Researcher: The target is human AP-4 complex accessory subunit RUSC1: DVGHLVLTTLCPALHALVADGLKPFRKDLITGQRRSSPWSVVEASVKPGSSTRSLGTLYSQVSRLAPLSSSRSRFHAFILGLLNTKQLELWFSSLQEDAGLLSLLYLPTGFFSLARGGCPSLSTELLLLLQPLSVLTFHLDLLFE

The starting antibody Fv, numbered sequentially along each chain, is: VH: QVQLVQSGAEVKKPGSSVKVSCKASGYTFKDYWIEWVRQAPGQGLEWMGIINPRGGSTSYNQRFKGRVTITADESTSTAYMELSSLRSEDTAVYYCAREEYDTGWYFDLWGQGTLVTVSS VL: DIVMTQTPLSLSVTPGQPASISCRSSQSLLYYMGFTYLHWYLQKPGQSPQLLIYEVSNRFSGVPDRFSGSGSGTDFTLKISRVEAEDVGVYYCMQATDWPITFGQGTKLEIK

Modelled complex:
């Protein structure tokens, strides 16, 4: 089952990748001081008014799914939604291009910080691995937990 | 067996340092934040700080700023807390605990505690 | 720092009777998107703390249903519907909404 494979292998792997080098806390002008998590990276990445408007739509959809009871479930649902809408590569690309956000969220030695600066081959390798997933057609259930 | 096992009790003189270890077994060390909490004799719990074992980023309770250093060694699945410039009021049981990424920010597993006694 | 105040600090209960512990925060723990990171731990004599209730009202795995949590904003309550001998220990509330993480001062529960 493709949905099961995605949920048990890809989603945990991407969750771990987003956690790499993540700072435990950051200041948020709206919500005050905030604990960091992979889901909070998703929230920060989908800014109003950016060229990633469709990502914000998916974020809003996932955020309002009442049966999703944890941030981990929301992160997984967001990945599933990115697959369904062929936006997986787009999301990772947009995150890697946002230097200000990366410096706020990550140590310089974290994967995304290295990928933007001292080791740009990491970005290339990630996007090459994600590209086939962005062209395949998926119809995954976002509540598939 | 999923557990956090801490190093043994220590007796230290004022002005010295102590380094407590916290070894994880039975689960994937890098999937959890590691937190440190202490409890002075007959007192409540006081949060000291947190480390992300993926990359080693930390945050500390400001009342310990400059005296606490938390580290993690992924290859041995072990976190460490070092407290320097010890004072008699640092006598306490020191706990490590874990917190899964993207959960409700709670500690679901605690180490057994390490008594550190600071006396002349 | 958010100050967490527990009442009572000590509680003596006849077995089989209910118990109630209050936890009050110095500022609202209501967080972004409606989350409230208020948790309860039990430290039995000679043991490390163990998680009982997370996010106000959710029982952690293996916790008996006689334990329940409720509240919102600044006022939270842990209830034990029928106290048993194994419930003896010190109960702590903890907030993880804002940095630094802070605990209540503890409520010692004893059997009389």
């Amino acid at each position: 089952d493709v949905g099961h494979l995605v949920l048990t292998t890809l989603c945990p792997a991407l969750h771990a990748l987003v956690a790499d080098g993540l700072k435990p806390f950051r200041k948020d002008l709206i919500t005050g001081q905030r604990r960091s998590s992979p889901w909070s990276v998703v929230e920060a990445s989908v800014k109003p008014g950016s060229s990633t408007r469709s990502l914000g739509t998916l974020y809003s959809q996932v955020s309002r799914l009442a049966p999703l009871s944890s941030s981990r479930s929301r992160f997984h649902a967001f990945i599933l939604g990115l697959l369904n809408t062929k936006q997986l590569e787009l999301w990772f690309s947009s995150l890697q291009e946002d230097a200000g956000l990366l410096s706020l969220l990550y140590l310089p030695t974290g994967f995304f910080s290295l990928a933007r600066g001292g080791c740009p081959s990491l970005s290339t390798e990630l996007l090459l691995l994600l590209q086939p997933l962005s062209v395949l057609t998926f119809h995954l259930d976002l509540l598939f937990e | 067996q999923v557990q956090l096992v801490q190093s043994g009790a220590e007796v230290k003189k004022p002005g010295s340092s102590v380094k407590v270890s916290c070894k994880a077994s039975g689960y994937t060390f890098k999937d959890y934040w590691i937190e440190w909490v202490r409890q002075a004799p007959g007192q409540g719990l006081e949060w000291m700080g947190i480390i992300n074992p993926r990359g080693g980023s930390t945050s500390y309770n400001q009342r310990f700023k400059g005296r606490v250093t938390i580290t993690a060694d992924e290859s041995t699945s072990t976190a460490y807390m070092e407290l320097s410039s010890l004072r008699s009021e640092d006598t306490a049981v020191y706990y490590c605990a874990r917190e899964e990424y993207d959960t409700g920010w709670y500690f679901d597993l605690w180490g057994q505690g390490t008594l550190v006694t600071v006396s002349s | 720092d958010i100050v967490m105040t527990q009442t009572p600090l000590s509680l003596s209960v006849t077995p089989g009777q209910p118990a109630s512990i209050s936890c009050r925060s110095s500022q609202s723990l209501l967080y972004y998107m409606g989350f409230t990171y208020l948790h309860w731990y039990l430290q039995k004599p000679g043991q490390s703390p163990q998680l009982l209730i997370y996010e106000v009202s959710n029982r952690f795995s293996g916790v008996p249903d006689r334990f329940s949590g409720s509240g919102s904003g600044t006022d939270f309550t842990l209830k034990i519907s029928r106290v048993e001998a194994e419930d003896v220990g010190v109960y702590y509330c903890m907030q993880a909404t804002d940095w630094p993480i802070t605990f209540g001062q503890g409520t010692k529960l004893e059997i009389k």

Modeller: Every structure and outcome here is a computational prediction, not a laboratory measurement.

Researcher: Is serine in place of light-chain Ala96 likely to strengthen binding?

Modeller: No, it is predicted to weaken it. Ala96, in CDR-L3, only grazes the target's Arg35, and with serine the antibody has no reliable placement. There may be little room for an added hydroxyl.

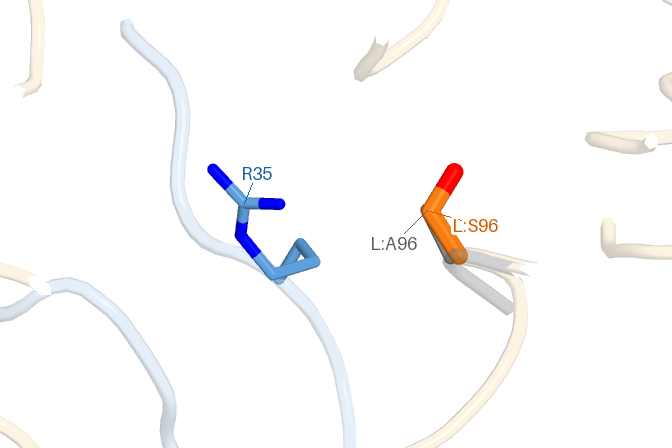
Serine in place of light-chain Ala96 beside target Arg35, with the old side chain gray, the new one orange and the target's residues blue. In every panel, a dashed line is a polar contact in that particular model; a bond that most other predictions lack is treated as absent in the text.

Researcher: Is a variant with tryptophan in place of heavy-chain Glu99 and glutamate in place of heavy-chain Trp105 worth pursuing?

Modeller: No, it is expected to bind worse. In CDR-H3, Glu99 forms a salt bridge with target Arg35, while Trp105 lies against target Arg35, Ser36 and Ser37. The swap leaves the pose uncertain, suggesting that the positions of the acid and ring matter.

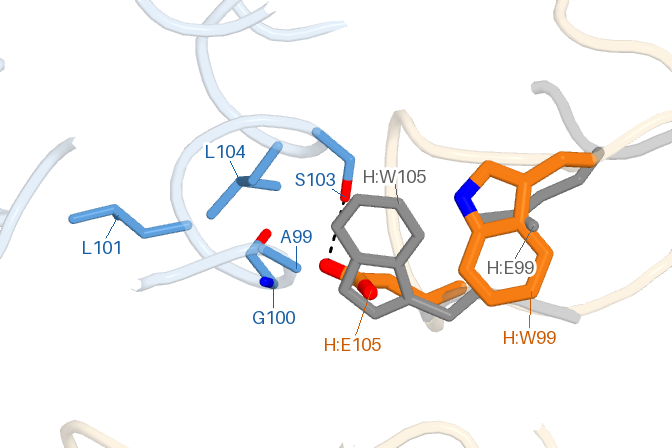
Tryptophan at heavy-chain 99 and glutamate at 105, with the incumbent overlaid on the variant's pose near target Ala99, Gly100 and Leu101.

Researcher: Would serine in place of heavy-chain Thr103, with glycine in place of light-chain Ala96, be preferred over the incumbent?

Modeller: Yes, predicted binding is far better, and this becomes the incumbent. Neither residue at heavy-chain 103 holds a steady target contact, and glycine gives up alanine's faint touch on target Arg35. The contacts don't explain the gain. Smaller residues may let the loops settle better, but neither mutation can take the credit alone.

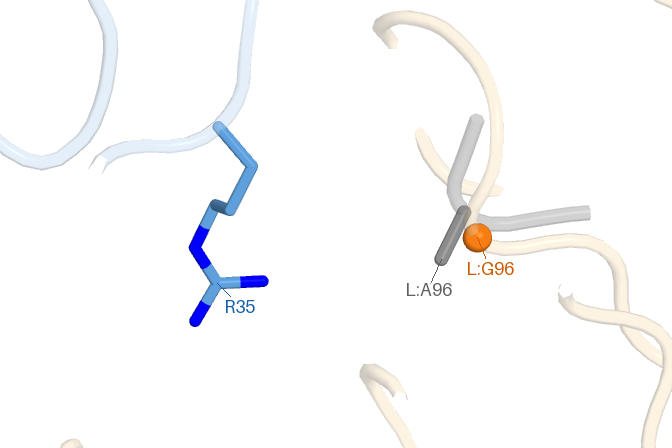
Glycine in place of light-chain Ala96, shown with target Arg35.

Researcher: Arginine in place of heavy-chain Asp102, and glutamate in place of light-chain Tyr31: stronger or weaker?

Modeller: Far weaker, in the prediction. Asp102 hydrogen-bonds to the target's His15, Ser37 and Trp39 backbone, and nestles against its Pro38, Ser71 and Arg72. Tyr31, in CDR-L1, hydrogen-bonds to target Arg34. The variant finds no dependable pose. A long, positive arginine probably fits poorly where a short acid accepts hydrogen bonds, though losing the tyrosine may also matter.

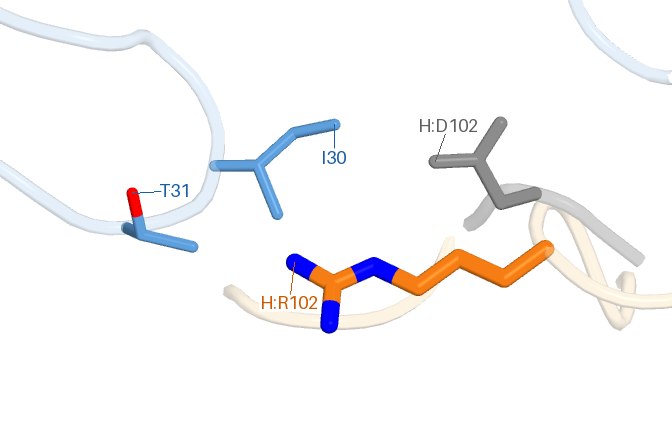
Arginine in place of heavy-chain Asp102, with the incumbent overlaid on the variant's pose near target Ile30 and Thr31.

Researcher: How would you categorise serine in place of heavy-chain Asp102, with threonine in place of heavy-chain Ser103?

Modeller: Strongly affinity-reducing, as modelled. The placement becomes unreliable. Serine is polar but lacks aspartate's charge and reach, so it may not sustain the same hydrogen bonds. Ser103 has no steady contact to lose, yet restoring threonine could contribute.

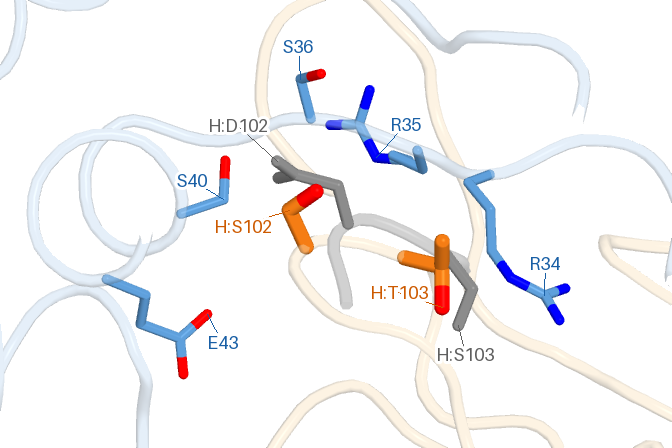
Serine at heavy-chain 102 and threonine at 103, with the incumbent overlaid on the variant's pose near target Arg34, Arg35 and Ser36.

Researcher: Is lysine in place of heavy-chain Arg54, with threonine in place of heavy-chain Ser103, likely to strengthen binding?

Modeller: No, it is predicted to weaken it greatly. Arg54, in CDR-H2, rests against the target's Ala16, Ala19 and Asp20, and shares a backbone hydrogen bond with its Gly21. Lysine keeps the charge, yet no clear pose emerges. This pair cannot separate its effect from threonine's.

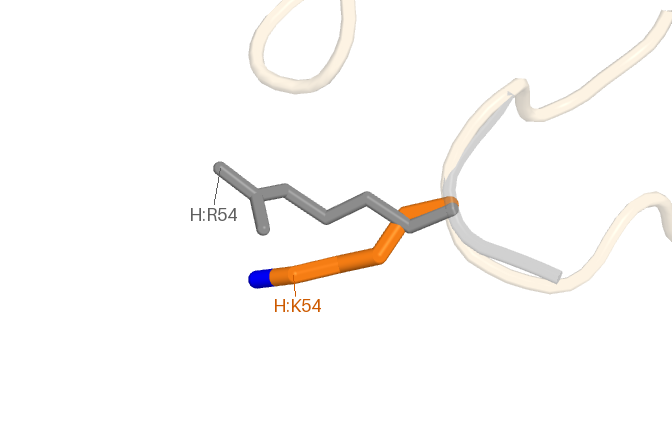
Lysine in place of heavy-chain Arg54, with the incumbent overlaid on the variant's pose and no target residue near enough to draw.

Researcher: Is glutamate in place of heavy-chain Arg54 worth pursuing by itself?

Modeller: No, computed binding is far worse. The pose is again unresolved. Glutamate is shorter than arginine and would bring negative charge toward target Asp20, so lost packing and repulsion are both plausible.

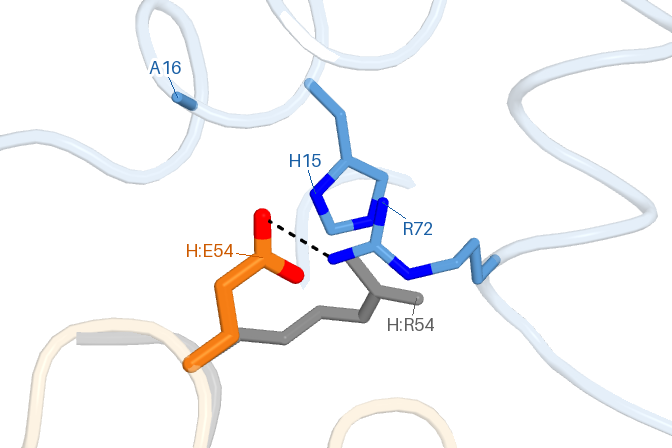
Glutamate in place of heavy-chain Arg54, with the incumbent overlaid on the variant's pose near target His15, Ala16 and Arg72.

Researcher: Would glutamate in place of light-chain Phe35, with tyrosine in place of light-chain Trp99, be preferred over the incumbent?

Modeller: No, they are predicted to bind about equally, so the incumbent stays. Glutamate loses phenylalanine's contact with target Arg74. In CDR-L3, tyrosine keeps tryptophan's contact with target Phe25 and adds packing and a hydrogen bond to target Arg35. Elsewhere, heavy-chain Asp102 gains a backbone hydrogen bond with target Ser71, and light-chain Tyr31 settles against target Arg34. The gains and loss may cancel.

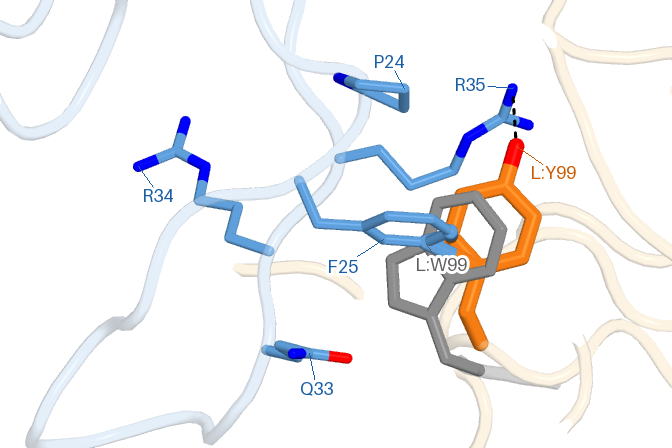
Tyrosine in place of light-chain Trp99, shown with target Phe25, Gln33 and Arg35.

Researcher: Glutamate in place of light-chain Met33, and tyrosine in place of light-chain Phe35: stronger or weaker?

Modeller: Stronger, as modelled, and both CDR-L1 mutations are carried forward. Met33 only brushes target Ser63, whereas glutamate lies against target Tyr59 and hydrogen-bonds to it, despite the like charge of target Glu43 nearby. Tyr35 keeps a ring against target Arg74 and adds a hydrogen bond to it. Either new bond could help.

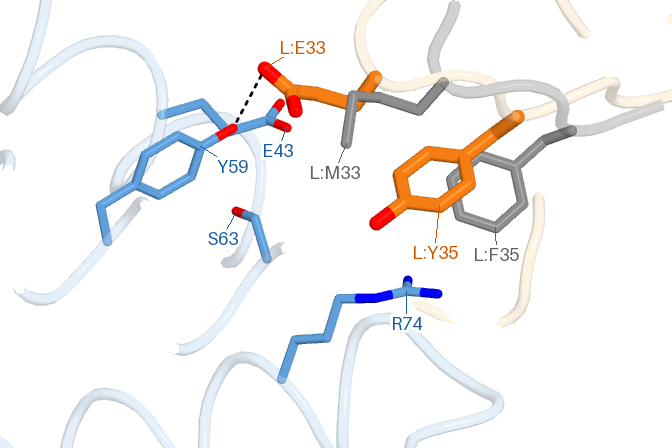
Glutamate at light-chain 33 and tyrosine at 35, shown with target Glu43, Tyr59, Ser63 and Arg74.

Researcher: How would you categorise lysine in place of heavy-chain Arg54 on its own?

Modeller: Strongly affinity-reducing, by prediction. Even with heavy-chain Ser103 retained, the antibody lacks a trustworthy pose. Positive charge appears insufficient here. Arginine's longer reach and flat guanidinium group probably suit the surface of target Ala16, Ala19 and Asp20 better than either lysine or glutamate can.

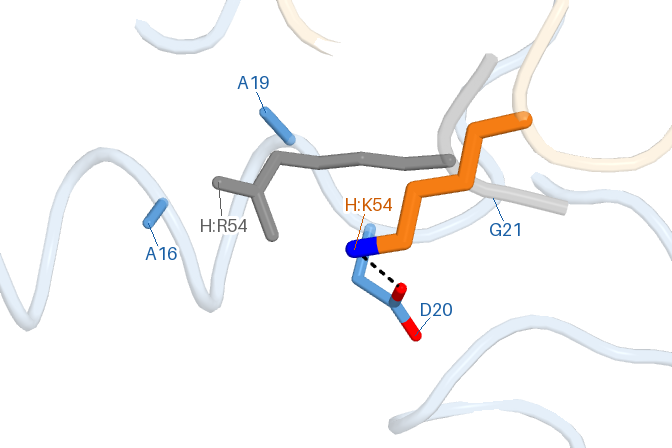
Lysine in place of heavy-chain Arg54, shown with target Ala16, Ala19, Asp20 and Gly21.

Researcher: Is valine in place of heavy-chain Ser59, with tyrosine in place of heavy-chain Glu99, likely to strengthen binding?

Modeller: No, much weaker binding is expected. Ser59, in CDR-H2, sits against target Pro24 and Phe25, where branched, nonpolar valine may fit badly. Tyrosine cannot reproduce Glu99's salt bridge to target Arg35. The variant's placement is uncertain, and either mutation could be responsible.

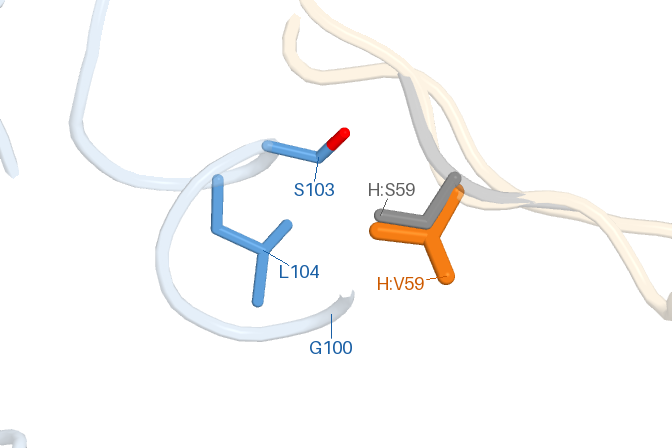
Valine in place of heavy-chain Ser59, with the incumbent overlaid on the variant's pose near target Gly100, Ser103 and Leu104.

Researcher: Is asparagine in place of heavy-chain Ser59, with tryptophan in place of light-chain Tyr31, worth pursuing?

Modeller: No, it is modelled to bind far worse. In the incumbent, Ser59 meets target Pro24 and Phe25, and Tyr31 leans on target Arg34. The variant has no settled pose to compare. Tryptophan may be too bulky, but asparagine could share the blame.

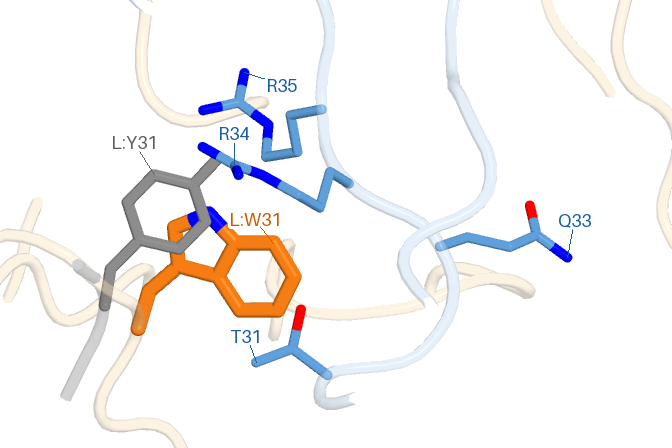
Tryptophan in place of light-chain Tyr31, shown with target Thr31, Gln33, Arg34 and Arg35.

Researcher: Would aspartate in place of heavy-chain Ser59, with tyrosine in place of light-chain Trp99, be preferred over the incumbent?

Modeller: Yes, it is predicted to bind better and becomes the incumbent. Asp59 keeps the contacts with target Pro24 and Phe25 and adds a hydrogen bond to the latter's backbone. Tyr99 still touches target Phe25 and Gln33, and gains a backbone hydrogen bond with Gln33.

Nearby, light-chain Thr97 gains a backbone hydrogen bond with target Arg35, light-chain Asp98 a salt bridge with target Arg34, and light-chain Ile101 a contact with target Phe25. Packing is lost between heavy-chain Ile50 and target Phe25, heavy-chain Arg54 and target Asp20, and light-chain Tyr32 and target Arg34. CDR-L3 may sit more snugly, though Tyr99 also appears in the earlier neutral pair, and neither mutation is isolated.

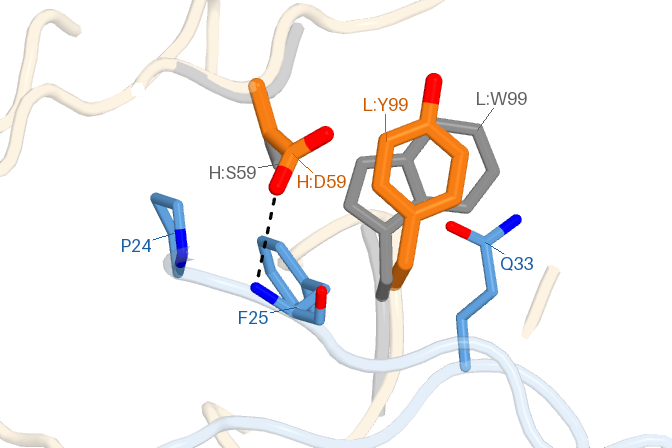
Aspartate at heavy-chain 59 and tyrosine at light-chain 99, shown with target Pro24, Phe25 and Gln33.

Researcher: Isoleucine in place of heavy-chain Asp59, and glutamate in place of light-chain Thr97: stronger or weaker?

Modeller: Far weaker, as computed. No reliable pose remains. Isoleucine's side chain cannot replace aspartate's hydrogen bond to target Phe25. Thr97 bonds to target Arg35 through its backbone, so any harm from glutamate may come from altering the loop's shape.

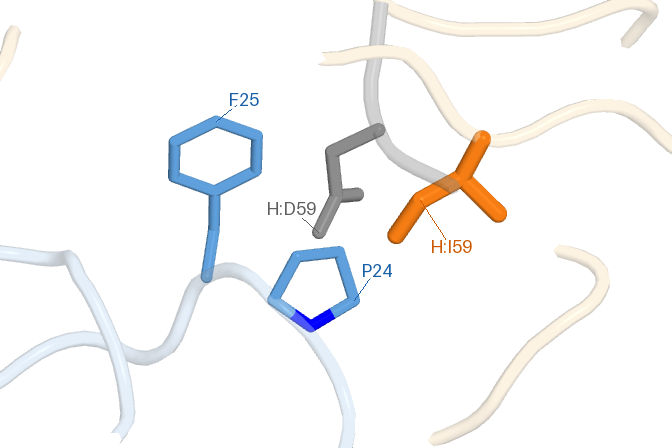
Isoleucine in place of heavy-chain Asp59, shown with target Pro24 and Phe25.

Researcher: Which design ranks best overall?

Modeller: The one with heavy-chain Asp59 and Ser103 and light-chain Glu33, Tyr35, Gly96 and Tyr99. It has a confidently modelled interface and is predicted to bind far better than the start: VH: QVQLVQSGAEVKKPGSSVKVSCKASGYTFKDYWIEWVRQAPGQGLEWMGIINPRGGSTDYNQRFKGRVTITADESTSTAYMELSSLRSEDTAVYYCAREEYDSGWYFDLWGQGTLVTVSS VL: DIVMTQTPLSLSVTPGQPASISCRSSQSLLYYEGYTYLHWYLQKPGQSPQLLIYEVSNRFSGVPDRFSGSGSGTDFTLKISRVEAEDVGVYYCMQGTDYPITFGQGTKLEIK

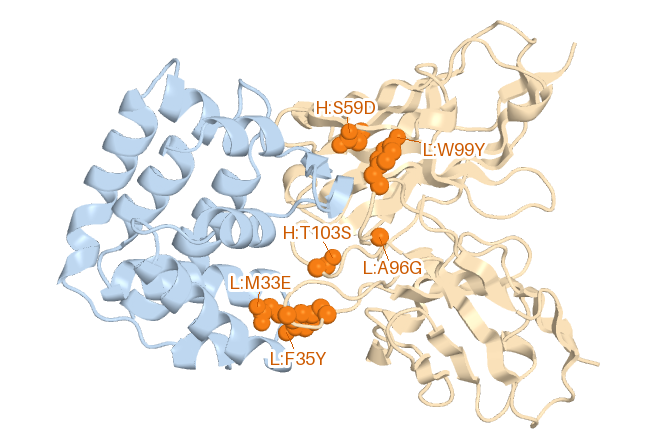
The whole final complex, with the target pale blue, the binder pale orange and side chains that differ from the start as orange spheres.

Researcher: What does this target want from a binder?

Modeller: The predictions favor acids facing its arginines: heavy-chain Glu35 and Glu99 at target Arg35, heavy-chain Glu100 at target Arg72, and light-chain Asp98 at target Arg34. They also favor a short acid at heavy-chain 102, bonding to target His15, Ser37 and Trp39, and arginine at heavy-chain 54, over target Ala16 and Ala19.

Around target Pro24 and Phe25, they favor aromatic and nonpolar packing from heavy-chain Trp33, Trp47 and Ile50 and light-chain Tyr99 and Ile101, with heavy-chain Asp59 bonding to the target backbone. Light-chain Tyr31 and Tyr35 suit target Arg34 and Arg74, respectively. Small residues at heavy-chain 103 and light-chain 96 are favored as a pair.

The clearest things to avoid are lysine or glutamate at heavy-chain 54 and serine at light-chain 96. Removing the acids at heavy-chain 99 or 102, replacing light-chain Tyr31, or putting a branched nonpolar residue at heavy-chain 59 also looks unfavorable, though those predictions come only from paired mutations.